# A nanobody interface on a PIN family protein from Kroppenstedtia eburnea

The nanobody covered a surface of loops, helices and strands on which acidic side chains lay among exposed aromatic rings. This surface belonged to the target, a putative PIN family toxin component of a toxin-antitoxin system from Kroppenstedtia eburnea. All structures and effects on binding were computed, not measured.

Target sequence: MSENQFRVLVDTSALISAMLFRGESRKFLETILEKHRLVLSTFIISETSRVVAKKFPDQLGFWDRQLSQMSFELVYTPEDFSQLDLPQIRDENDLPILASAVISQPDLIVTGDKDFKSPEIQEYFAIYTPGEFLRFFESEE

Starting nanobody sequence: QVQLQESGGGLVQPGGSLRLSCAASGSISDIIKMGWYRQPPGKQREWVATIIRKGRTFYADSVKGRFAISRDNAKNTVYLQMNDLKPEDTAVYYCNAVAEDYPSWGQGTQVTVSS

The predicted pose of the binder on its target:
């Protein structure tokens, strides 16, 4: 088991990009799976599956197989956010992801969404794009 | 980078208490949050508690009401007060710090709860 294992939450778009496409978008996920602990919430799983079914239907079988074979920590996304005292975020569609992170307190969040880089959210979490994650964590090898 | 040094572990009887300390040094101005994880014998490391820069605290369900995380900013030290200890709390406890550039782990301190 790695001495430097971190819990890393990956948002919906970053997960889809990494699982369905090759190259650098895939590499950050492989690093998490090999050296760290992937954290996914119930919202992230359902939302990524919905998007894949709609936009990449020919790949849904592959998606389901890959997801069932990955090792990850599952966190439940609450249905009601009103009791969580969440930091403000501009796009309300990001609230389920933010709620999942607040409840589970991952060490890192990987997302390409610039709305997560607001000062209010950065008081809670270190936020990396996939490229930033690779740069920092590969250079620390 | 941030360096972390845990202390305060030991052997304690069930129902007893311990206070763990985690002193941070290095690039401490960049720390967003600090916390504690534990690795029970033969199990994966699990999250225990977190304190963010503004002082808000979060706990895993298994320790709520028994453990309290706190911070002394003057000493750059985070504490885990563990009360009503049970045999299942036996683990190596690791301090963790998340900074903008890279998260860090301490070396761990052993807590053993046994009669």
């Amino acid at each position: 088991m790695s001495e430097n294992q971190f819990r890393v939450l990956v948002d919906t778009s970053a997960l889809i990009s990494a699982m369905l496409f090759r190259g650098e978008s895939r590499k950050f996920l492989e690093t998490i799976l090999e050296k760290h602990r992937l954290v996914l919430s119930t919202f992230i799983i359902s939302e990524t599956s919905r998007v894949v079914a709609k936009k990449f239907p020919d790949q849904l079988g592959f998606w389901d197989r890959q997801l069932s074979q990955m090792s990850f920590e599952l966190v439940y996304t609450p249905e009601d956010f009103s009791q969580l005292d969440l930091p403000q975020i501009r796009d309300e569609n990001d609230l389920p992801i933010l709620a999942s992170a607040v409840i589970s307190q991952p060490d890192l969040i990987v997302t390409g969404d610039k709305d997560f880089k607001s000062p209010e959210i950065q008081e809670y979490f270190a936020i990396y794009t996939p490229g930033e994650f690779l740069r920092f964590f590969e250079s620390e090898e | 980078q941030v360096q972390l040094q845990e202390s305060g572990g030991g052997l304690v009887q069930p129902g007893g208490s311990l206070r763990l300390s985690c002193a941070a040094s290095g690039s401490i101005s960049d720390i967003i949050k600090m916390g504690w994880y534990r690795q029970p014998p033969g199990k994966q490391r699990e999250w225990v508690a977190t304190i963010i820069r503004k002082g808000r605290t979060f706990y895993a369900d298994s320790v709520k009401g028994r453990f309290a995380i706190s911070r002394d900013n003057a000493k750059n030290t985070v504490y885990l007060q563990m009360n009503d200890l049970k045999p299942e709390d036996t683990a190596v406890y690791y301090c963790n710090a998340v900074a903008e550039d890279y998260p860090s782990w301490g070396q761990g301190t052993q807590v053993t709860v046994s009669s």

Residues were numbered sequentially along each chain, not by an antibody scheme. A script chose the replacements, all in the binder, and built each mutant on the incumbent, the best design at that point.

## CDR1 and CDR2 around target Tyr124

Ile32Val shortened a CDR1 residue that rested against target Glu123, Tyr124 and Ala126. In this binder, the replacement had no appreciable effect on predicted binding and was not kept. Valine touched target Tyr124 and Phe125, while binder Lys54 lost its salt bridge to target Glu123, suggesting that this patch tolerated some rearrangement.

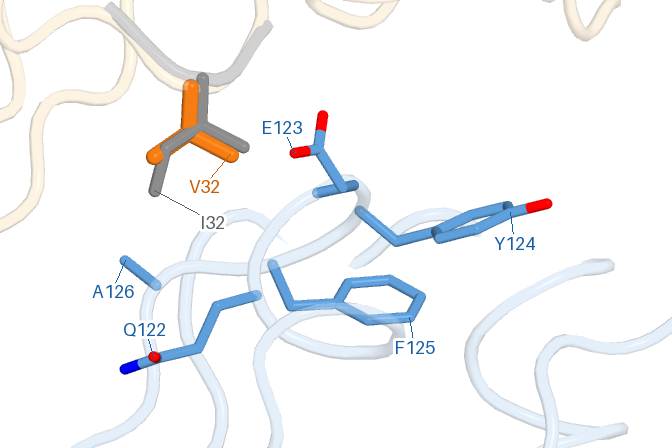
Ile32Val is shown near target Glu123, Tyr124, Phe125 and Ala126, with the old side chain gray, the new one orange and target residues blue. Dashes in these pictures mark polar contacts in a single prediction; only those that persist from model to model count as bonds in the text.

Lys54Ile and Phe58Leu altered CDR2, where the lysine formed a salt bridge with target Glu123 and the phenylalanine lay against target Val102, Gln105 and Tyr124. The pair was predicted to be a large setback. The mutant could not be placed reliably on the target, so loss of the ring's broad surface, perhaps compounded by loss of the charge, was only a possible cause.

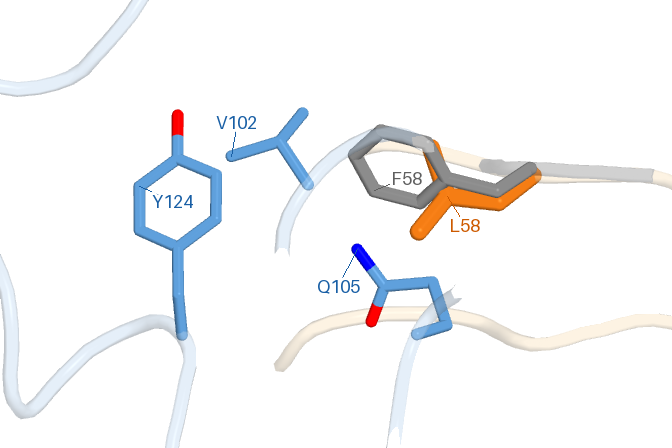
Phe58Leu is overlaid on the earlier design's pose beside target Val102, Gln105 and Tyr124.

Arg56Phe in CDR2 was combined with Ser104Phe in CDR3. The arginine made a salt bridge with target Asp85 and hydrogen bonds to target Tyr124 and the Leu84 and Asp85 backbone; the serine grazed target Phe6. The computed reading was a probable large loss in affinity. No dependable binding mode emerged, plausibly because phenylalanine could not reproduce the arginine's polar bonds, although bulk at binder position 104 may have contributed.

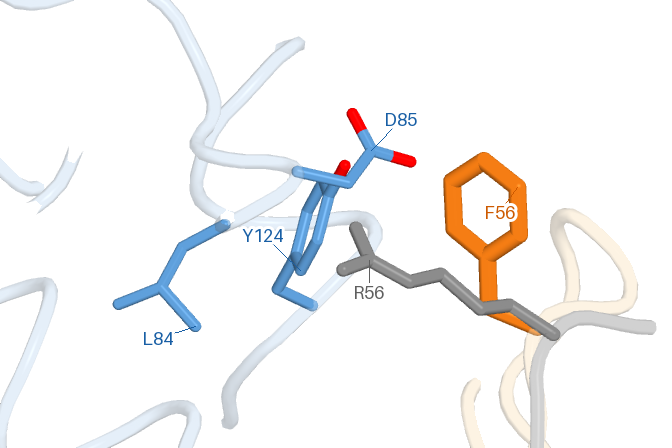
Arg56Phe is shown with target Leu84, Asp85 and Tyr124.

## CDR3 near target Asp107 and Phe136

Asp101Glu and Pro103Leu changed CDR3. The aspartate only skimmed target Tyr128 and Phe136, and the proline sat against target Phe6 and Phe137. Together, the replacements improved predicted binding, and this mutant became the incumbent. Glu101 packed against target Phe136 and Leu103 against target Phe6 and Asp107, although binder Trp105 lost some packing. Longer side chains may have reached the surface better, but neither could be credited alone.

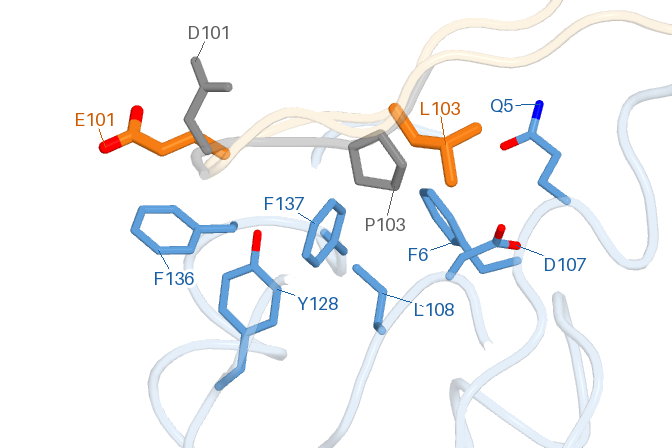
Pro103Leu and Asp101Glu are shown with target Phe6, Asp107, Phe136 and Phe137.

Lys54His and Glu101Tyr replaced the salt-bridge partner of target Glu123 and the glutamate lying on target Phe136. By prediction, the pair was likely a wash, and the incumbent stayed. His54 hardly reached the target glutamate, while Tyr101 maintained the packing, which suggested that neither charge was essential.

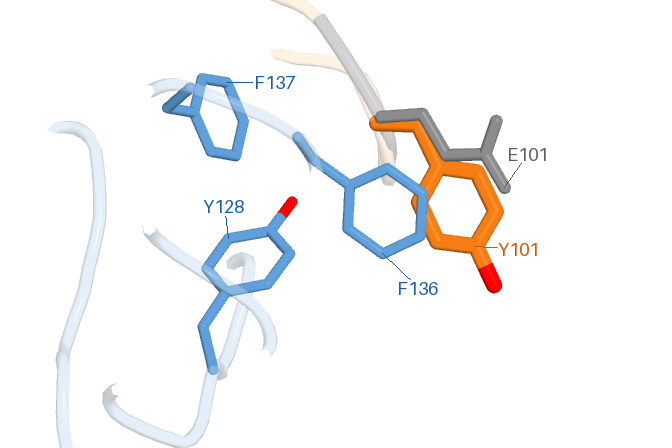
Glu101Tyr is shown beside target Tyr128, Phe136 and Phe137.

Lys54Val removed the same lysine, and Asn96Leu replaced a CDR3 asparagine hydrogen-bonded to target Asp107. The calculation indicated no real difference in affinity, and neither was retained. Val54 grazed target Glu123, Leu96 lay against target Asp107, and binder Leu103 gained contact with target Phe137. New packing may have offset the lost interactions.

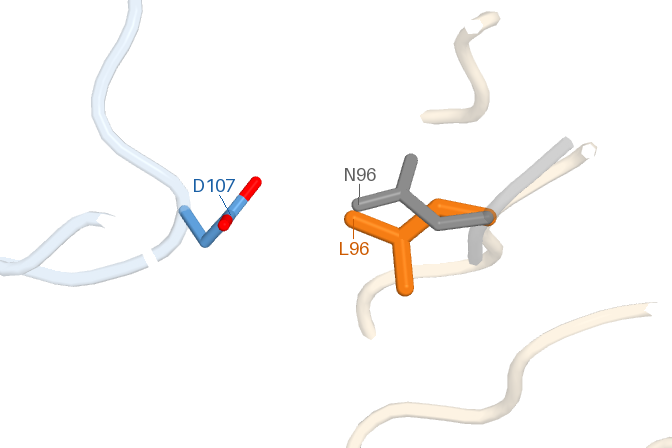
Asn96Leu is shown next to target Asp107.

## The surface spanning target Asp85, Gln105 and Glu123

Lys33Val in CDR1 was paired with Arg56Val in CDR2. The lysine hydrogen-bonded to target Gln105 and the backbone of target Pro106 and Tyr124, while the arginine linked target Asp85 and Tyr124. Introducing both severely impaired modelled binding. The complex was too uncertain to interpret, but short, nonpolar valines presumably could not stand in for these long hydrogen-bond donors.

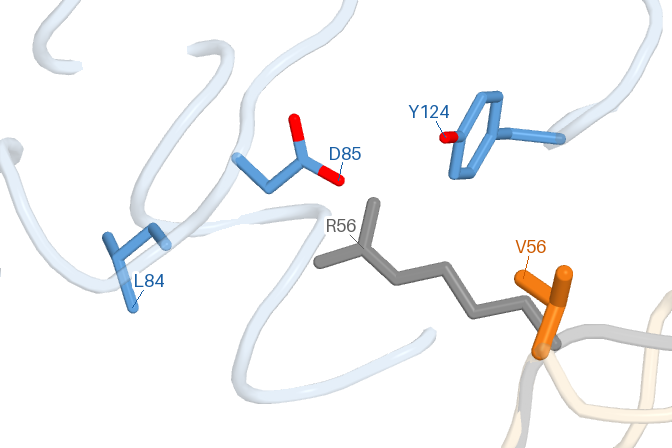
Arg56Val is overlaid on the earlier design's pose with target Leu84, Asp85 and Tyr124.

Ile52Thr placed a smaller, polar residue at a CDR2 position that had rested on target Tyr124. It was predicted to be an improvement and was carried forward. Thr52 and the binder's Lys54 backbone hydrogen-bonded to target Glu123, and the binder's Ala99 backbone bonded to target Tyr128. Binder Lys33 traded some hydrogen bonds for packing against target Asp107. A hydroxyl probably suited the neighboring glutamate better than a hydrocarbon did.

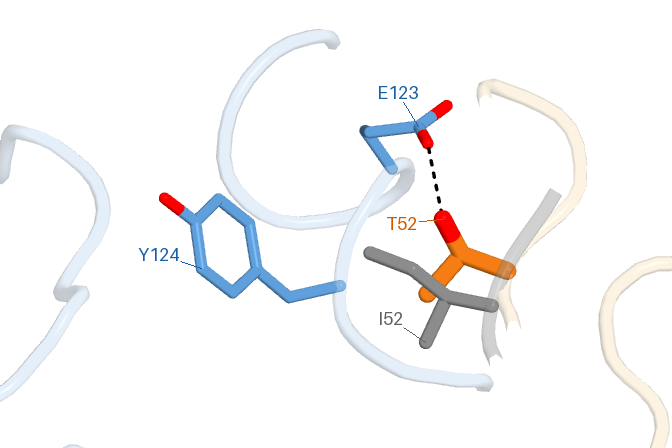
Ile52Thr is shown with target Glu123 and Tyr124.

Phe58Tyr added a hydroxyl to the CDR2 ring set among target Val102, Gln105 and Tyr124. The computed verdict was a probable large drop in affinity. Tyr58 kept the other contacts but left target Tyr124, and binder Thr52 and Lys54 lost their hydrogen bonds to target Glu123. The site apparently could not accept the hydroxyl without disturbing the loop.

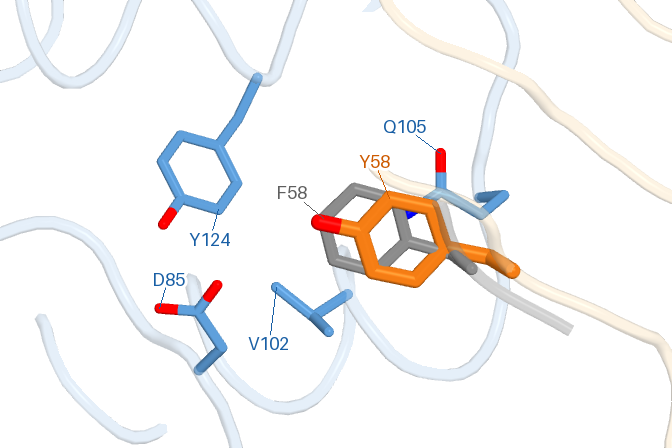
Phe58Tyr is shown among target Asp85, Val102, Gln105 and Tyr124.

Arg56Leu replaced the partner of target Asp85 and Tyr124, and Val98Arg replaced a CDR3 valine touching target Asp107. In this binder, the pair sharply weakened predicted binding. No reliable placement was found. Every mutant lacking Arg56 had fared badly, which implicated its polar bonds, but each carried another replacement, and here Arg98 might have crowded the interface.

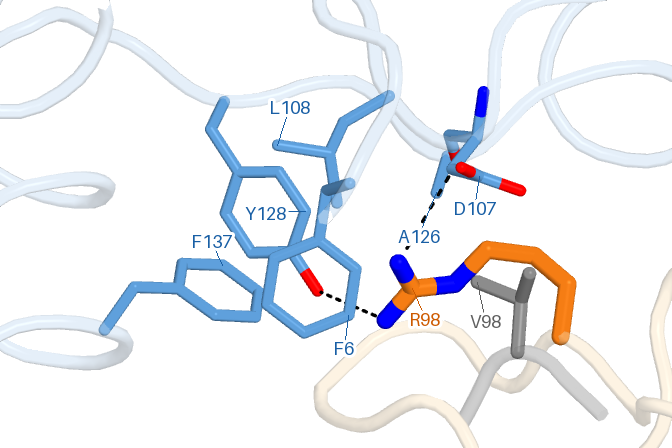
Val98Arg is shown with target Phe6, Asp107, Leu108 and Tyr128.

## CDR3 along target Tyr128 and Phe6

Glu100Arg reversed the charge of a residue whose backbone hydrogen-bonded to target Tyr128, and Leu103Ile reshaped one that by then touched target Phe6, Asp107, Leu108 and Phe137. The mutant was a likely improvement in predicted binding and became the incumbent. Arg100 kept the backbone bond, formed a salt bridge with target Glu132, bonded to the target Ile127 backbone and lay across target Tyr128 and Phe136. Ile103 kept the leucine's contacts except target Phe137. The arginine's interactions plausibly outweighed its proximity to the positive target Lys117, although its contribution was not isolated.

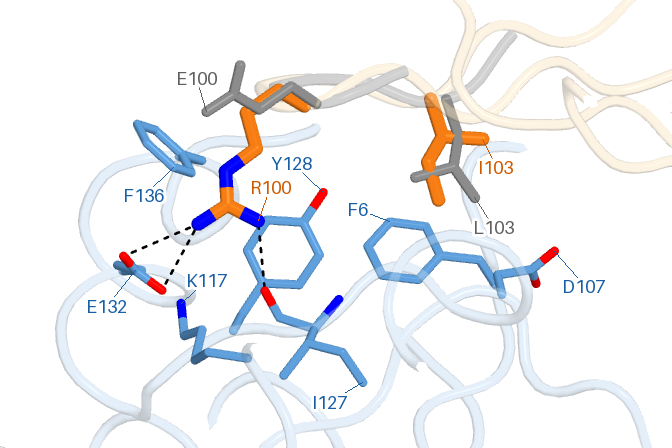
Glu100Arg and Leu103Ile are shown with target Phe6, Asp107, Lys117, Tyr128, Glu132 and Phe136.

Arg100Gly and Glu101Gly removed the side chains that between them engaged target Tyr128, Glu132 and Phe136. The prediction pointed to a large loss in affinity. Gly100 only brushed target Tyr128, whose hydrogen bond passed to the Gly101 backbone, and CDR2 lost its hydrogen bonds to target Glu123. Reduced packing and a more flexible loop were both plausible causes.

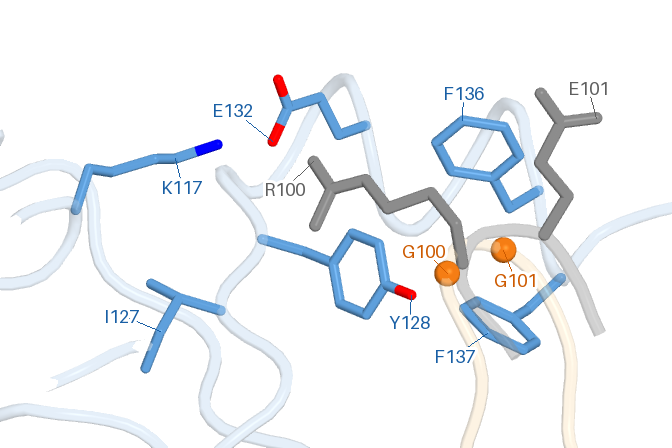
Arg100Gly and Glu101Gly are shown near target Tyr128, Glu132 and Phe136.

Arg100Tyr and Glu101Val changed the same residues facing target Glu132 and Phe136. Their introduction greatly impaired computed binding. Yet Tyr100 hydrogen-bonded to target Lys117 and Glu132 and preserved the aromatic packing, and Val101 still touched target Phe136. The missing salt bridge, or a bond lost between binder Tyr37 and target Arg7, may have mattered, but the contacts did not readily explain so large an effect.

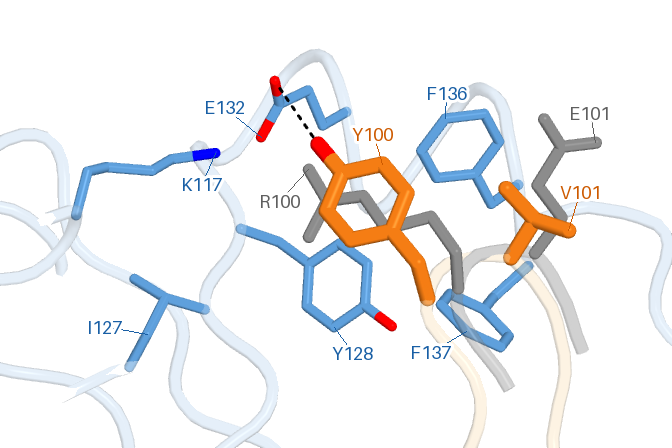
Arg100Tyr and Glu101Val are shown with target Lys117, Tyr128, Glu132 and Phe136.

Lys54Arg conserved the charge beside target Glu123, while Ile103Val trimmed the residue on target Phe6, Asp107 and Leu108. The pair was predicted to be roughly neutral and was not adopted. Arg54 formed a salt bridge with target Glu123, whereas Val103 retained only target Phe6. The effects may have cancelled, or both may have been small.

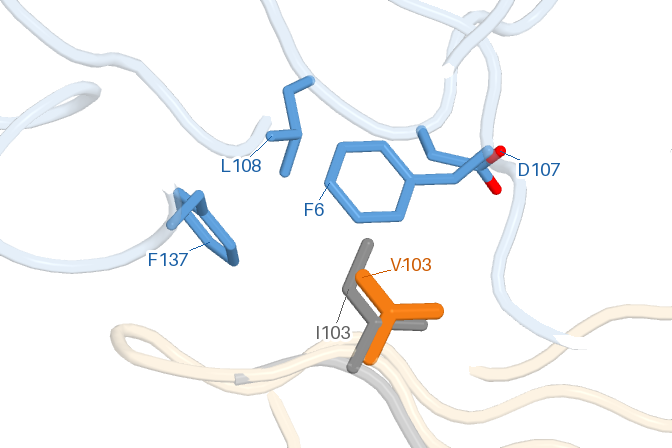
Ile103Val is shown with target Phe6, Asp107, Leu108 and Phe137.

## Around target Arg7 and Asp107

Thr50Arg and Gly55Ala enlarged CDR2 residues that respectively rested on target Gln105 and grazed target Glu123. Modelled affinity was probably no different, and the incumbent stood. Ala55 remained peripheral, but Arg50 formed a salt bridge with target Asp107 and bonded to the target Gln105 and Pro106 backbone. These gains may have been offset by its approach to the like-charged target Arg7, which lost its hydrogen bond to binder Tyr37.

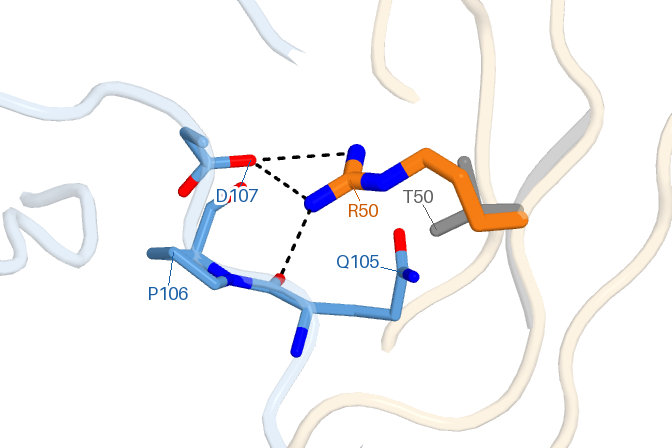
Thr50Arg is shown beside target Gln105, Pro106 and Asp107.

Tyr102Lys and Ile103Arg added positive charges to CDR3, where the tyrosine lightly touched target Phe137 and the isoleucine met target Phe6, Asp107 and Leu108. In this binder, they severely reduced predicted binding. No trustworthy arrangement of the complex resulted. A charge at binder position 103 probably suited the largely hydrophobic patch poorly, though Lys102 could have shared responsibility.

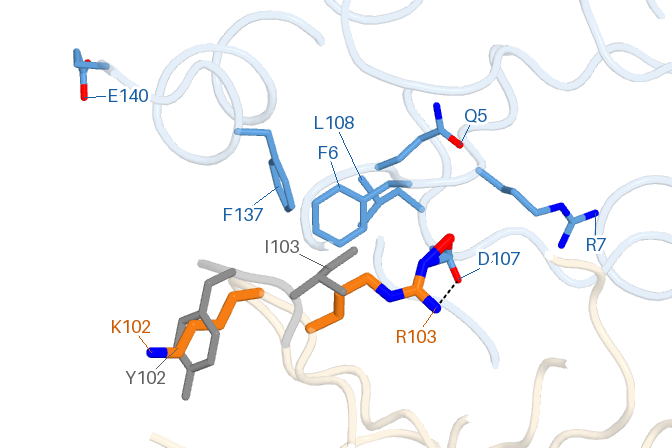
Ile103Arg and Tyr102Lys are shown with target Phe6, Arg7, Asp107, Leu108 and Phe137.

## CDR2 at the helix bearing target Glu123

Thr52Arg replaced the threonine hydrogen-bonded to target Glu123, and Arg53Lys changed a neighbor that scarcely reached that residue. The pair was likely a major setback for computed binding. Arg52 bonded to the target backbone from Gln122 to Tyr124 and lay against target Tyr124 and Phe125, while Lys53 made no lasting contact. Binder Tyr37 and Lys54 lost hydrogen bonds, and binder Phe58 left target Tyr124. The long arginine may have displaced its neighbors, although it was not tested alone.

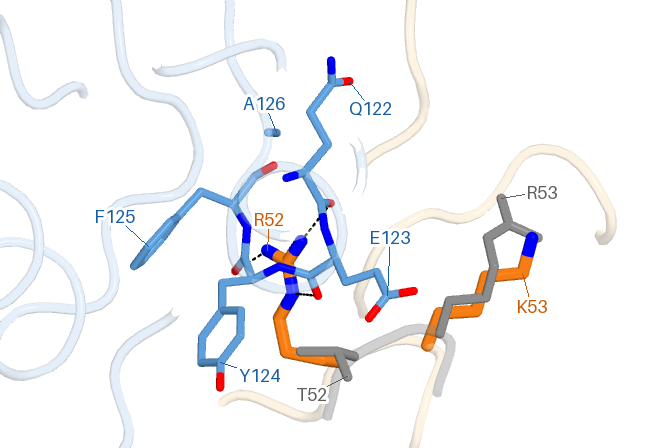
Thr52Arg and Arg53Lys are shown along target Gln122 to Ala126.

Thr52His put an imidazole in place of the hydroxyl bonded to target Glu123. The predicted affinity was probably unchanged, and threonine was retained. His52 bonded to the backbone of target Gln122 and Glu123 and touched target Tyr124, while binder Lys54 exchanged its backbone bond to target Glu123 for a salt bridge. A moderately sized polar residue apparently served as well as a small one.

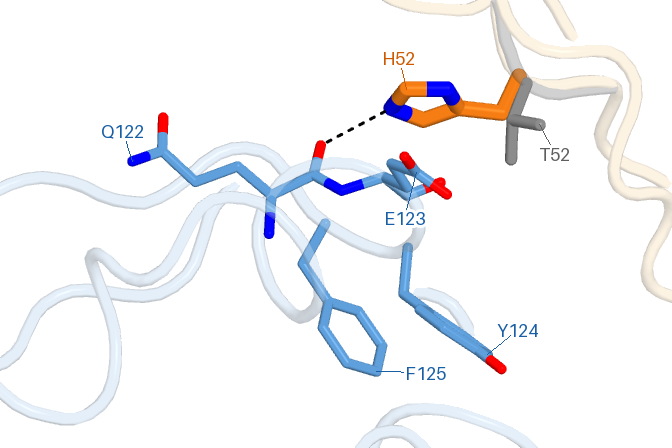
Thr52His is shown with target Gln122, Glu123, Tyr124 and Phe125.

## The interface as a whole

The best design carried Ile52Thr, Glu100Arg, Asp101Glu and Pro103Ile relative to the start. Its predicted binding was far better, and its interface was modelled with confidence.

Final nanobody sequence: QVQLQESGGGLVQPGGSLRLSCAASGSISDIIKMGWYRQPPGKQREWVATITRKGRTFYADSVKGRFAISRDNAKNTVYLQMNDLKPEDTAVYYCNAVAREYISWGQGTQVTVSS

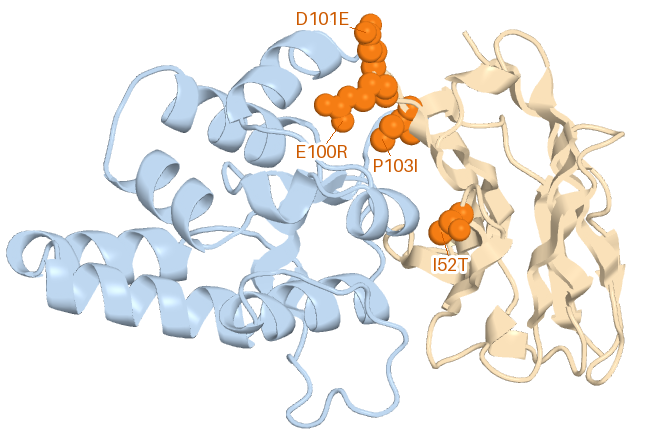
The whole final complex is shown with the target pale blue, the binder pale orange and side chains that differ from the start as orange spheres.

In CDR2, the predictions favored threonine or histidine at position 52 to hydrogen-bond with target Glu123, Arg56 to span target Asp85 and Tyr124, and Phe58 against target Val102, Gln105 and Tyr124. In CDR3, they favored Arg100 across target Tyr128 and Glu132, a residue at 101 long enough to lie on target Phe136, and an aliphatic side chain at 103 against target Phe6. Binder Lys33 and Tyr37 supplied polar contacts around target Asp107, while binder positions 32, 50, 54, 55 and 96 accepted some variation.

The predictions disfavored tyrosine at binder position 58. On the less direct evidence of paired replacements, they also argued against nonpolar residues at 33 or 56, arginine at 52, 98 or 103, and glycine or tyrosine in place of Arg100.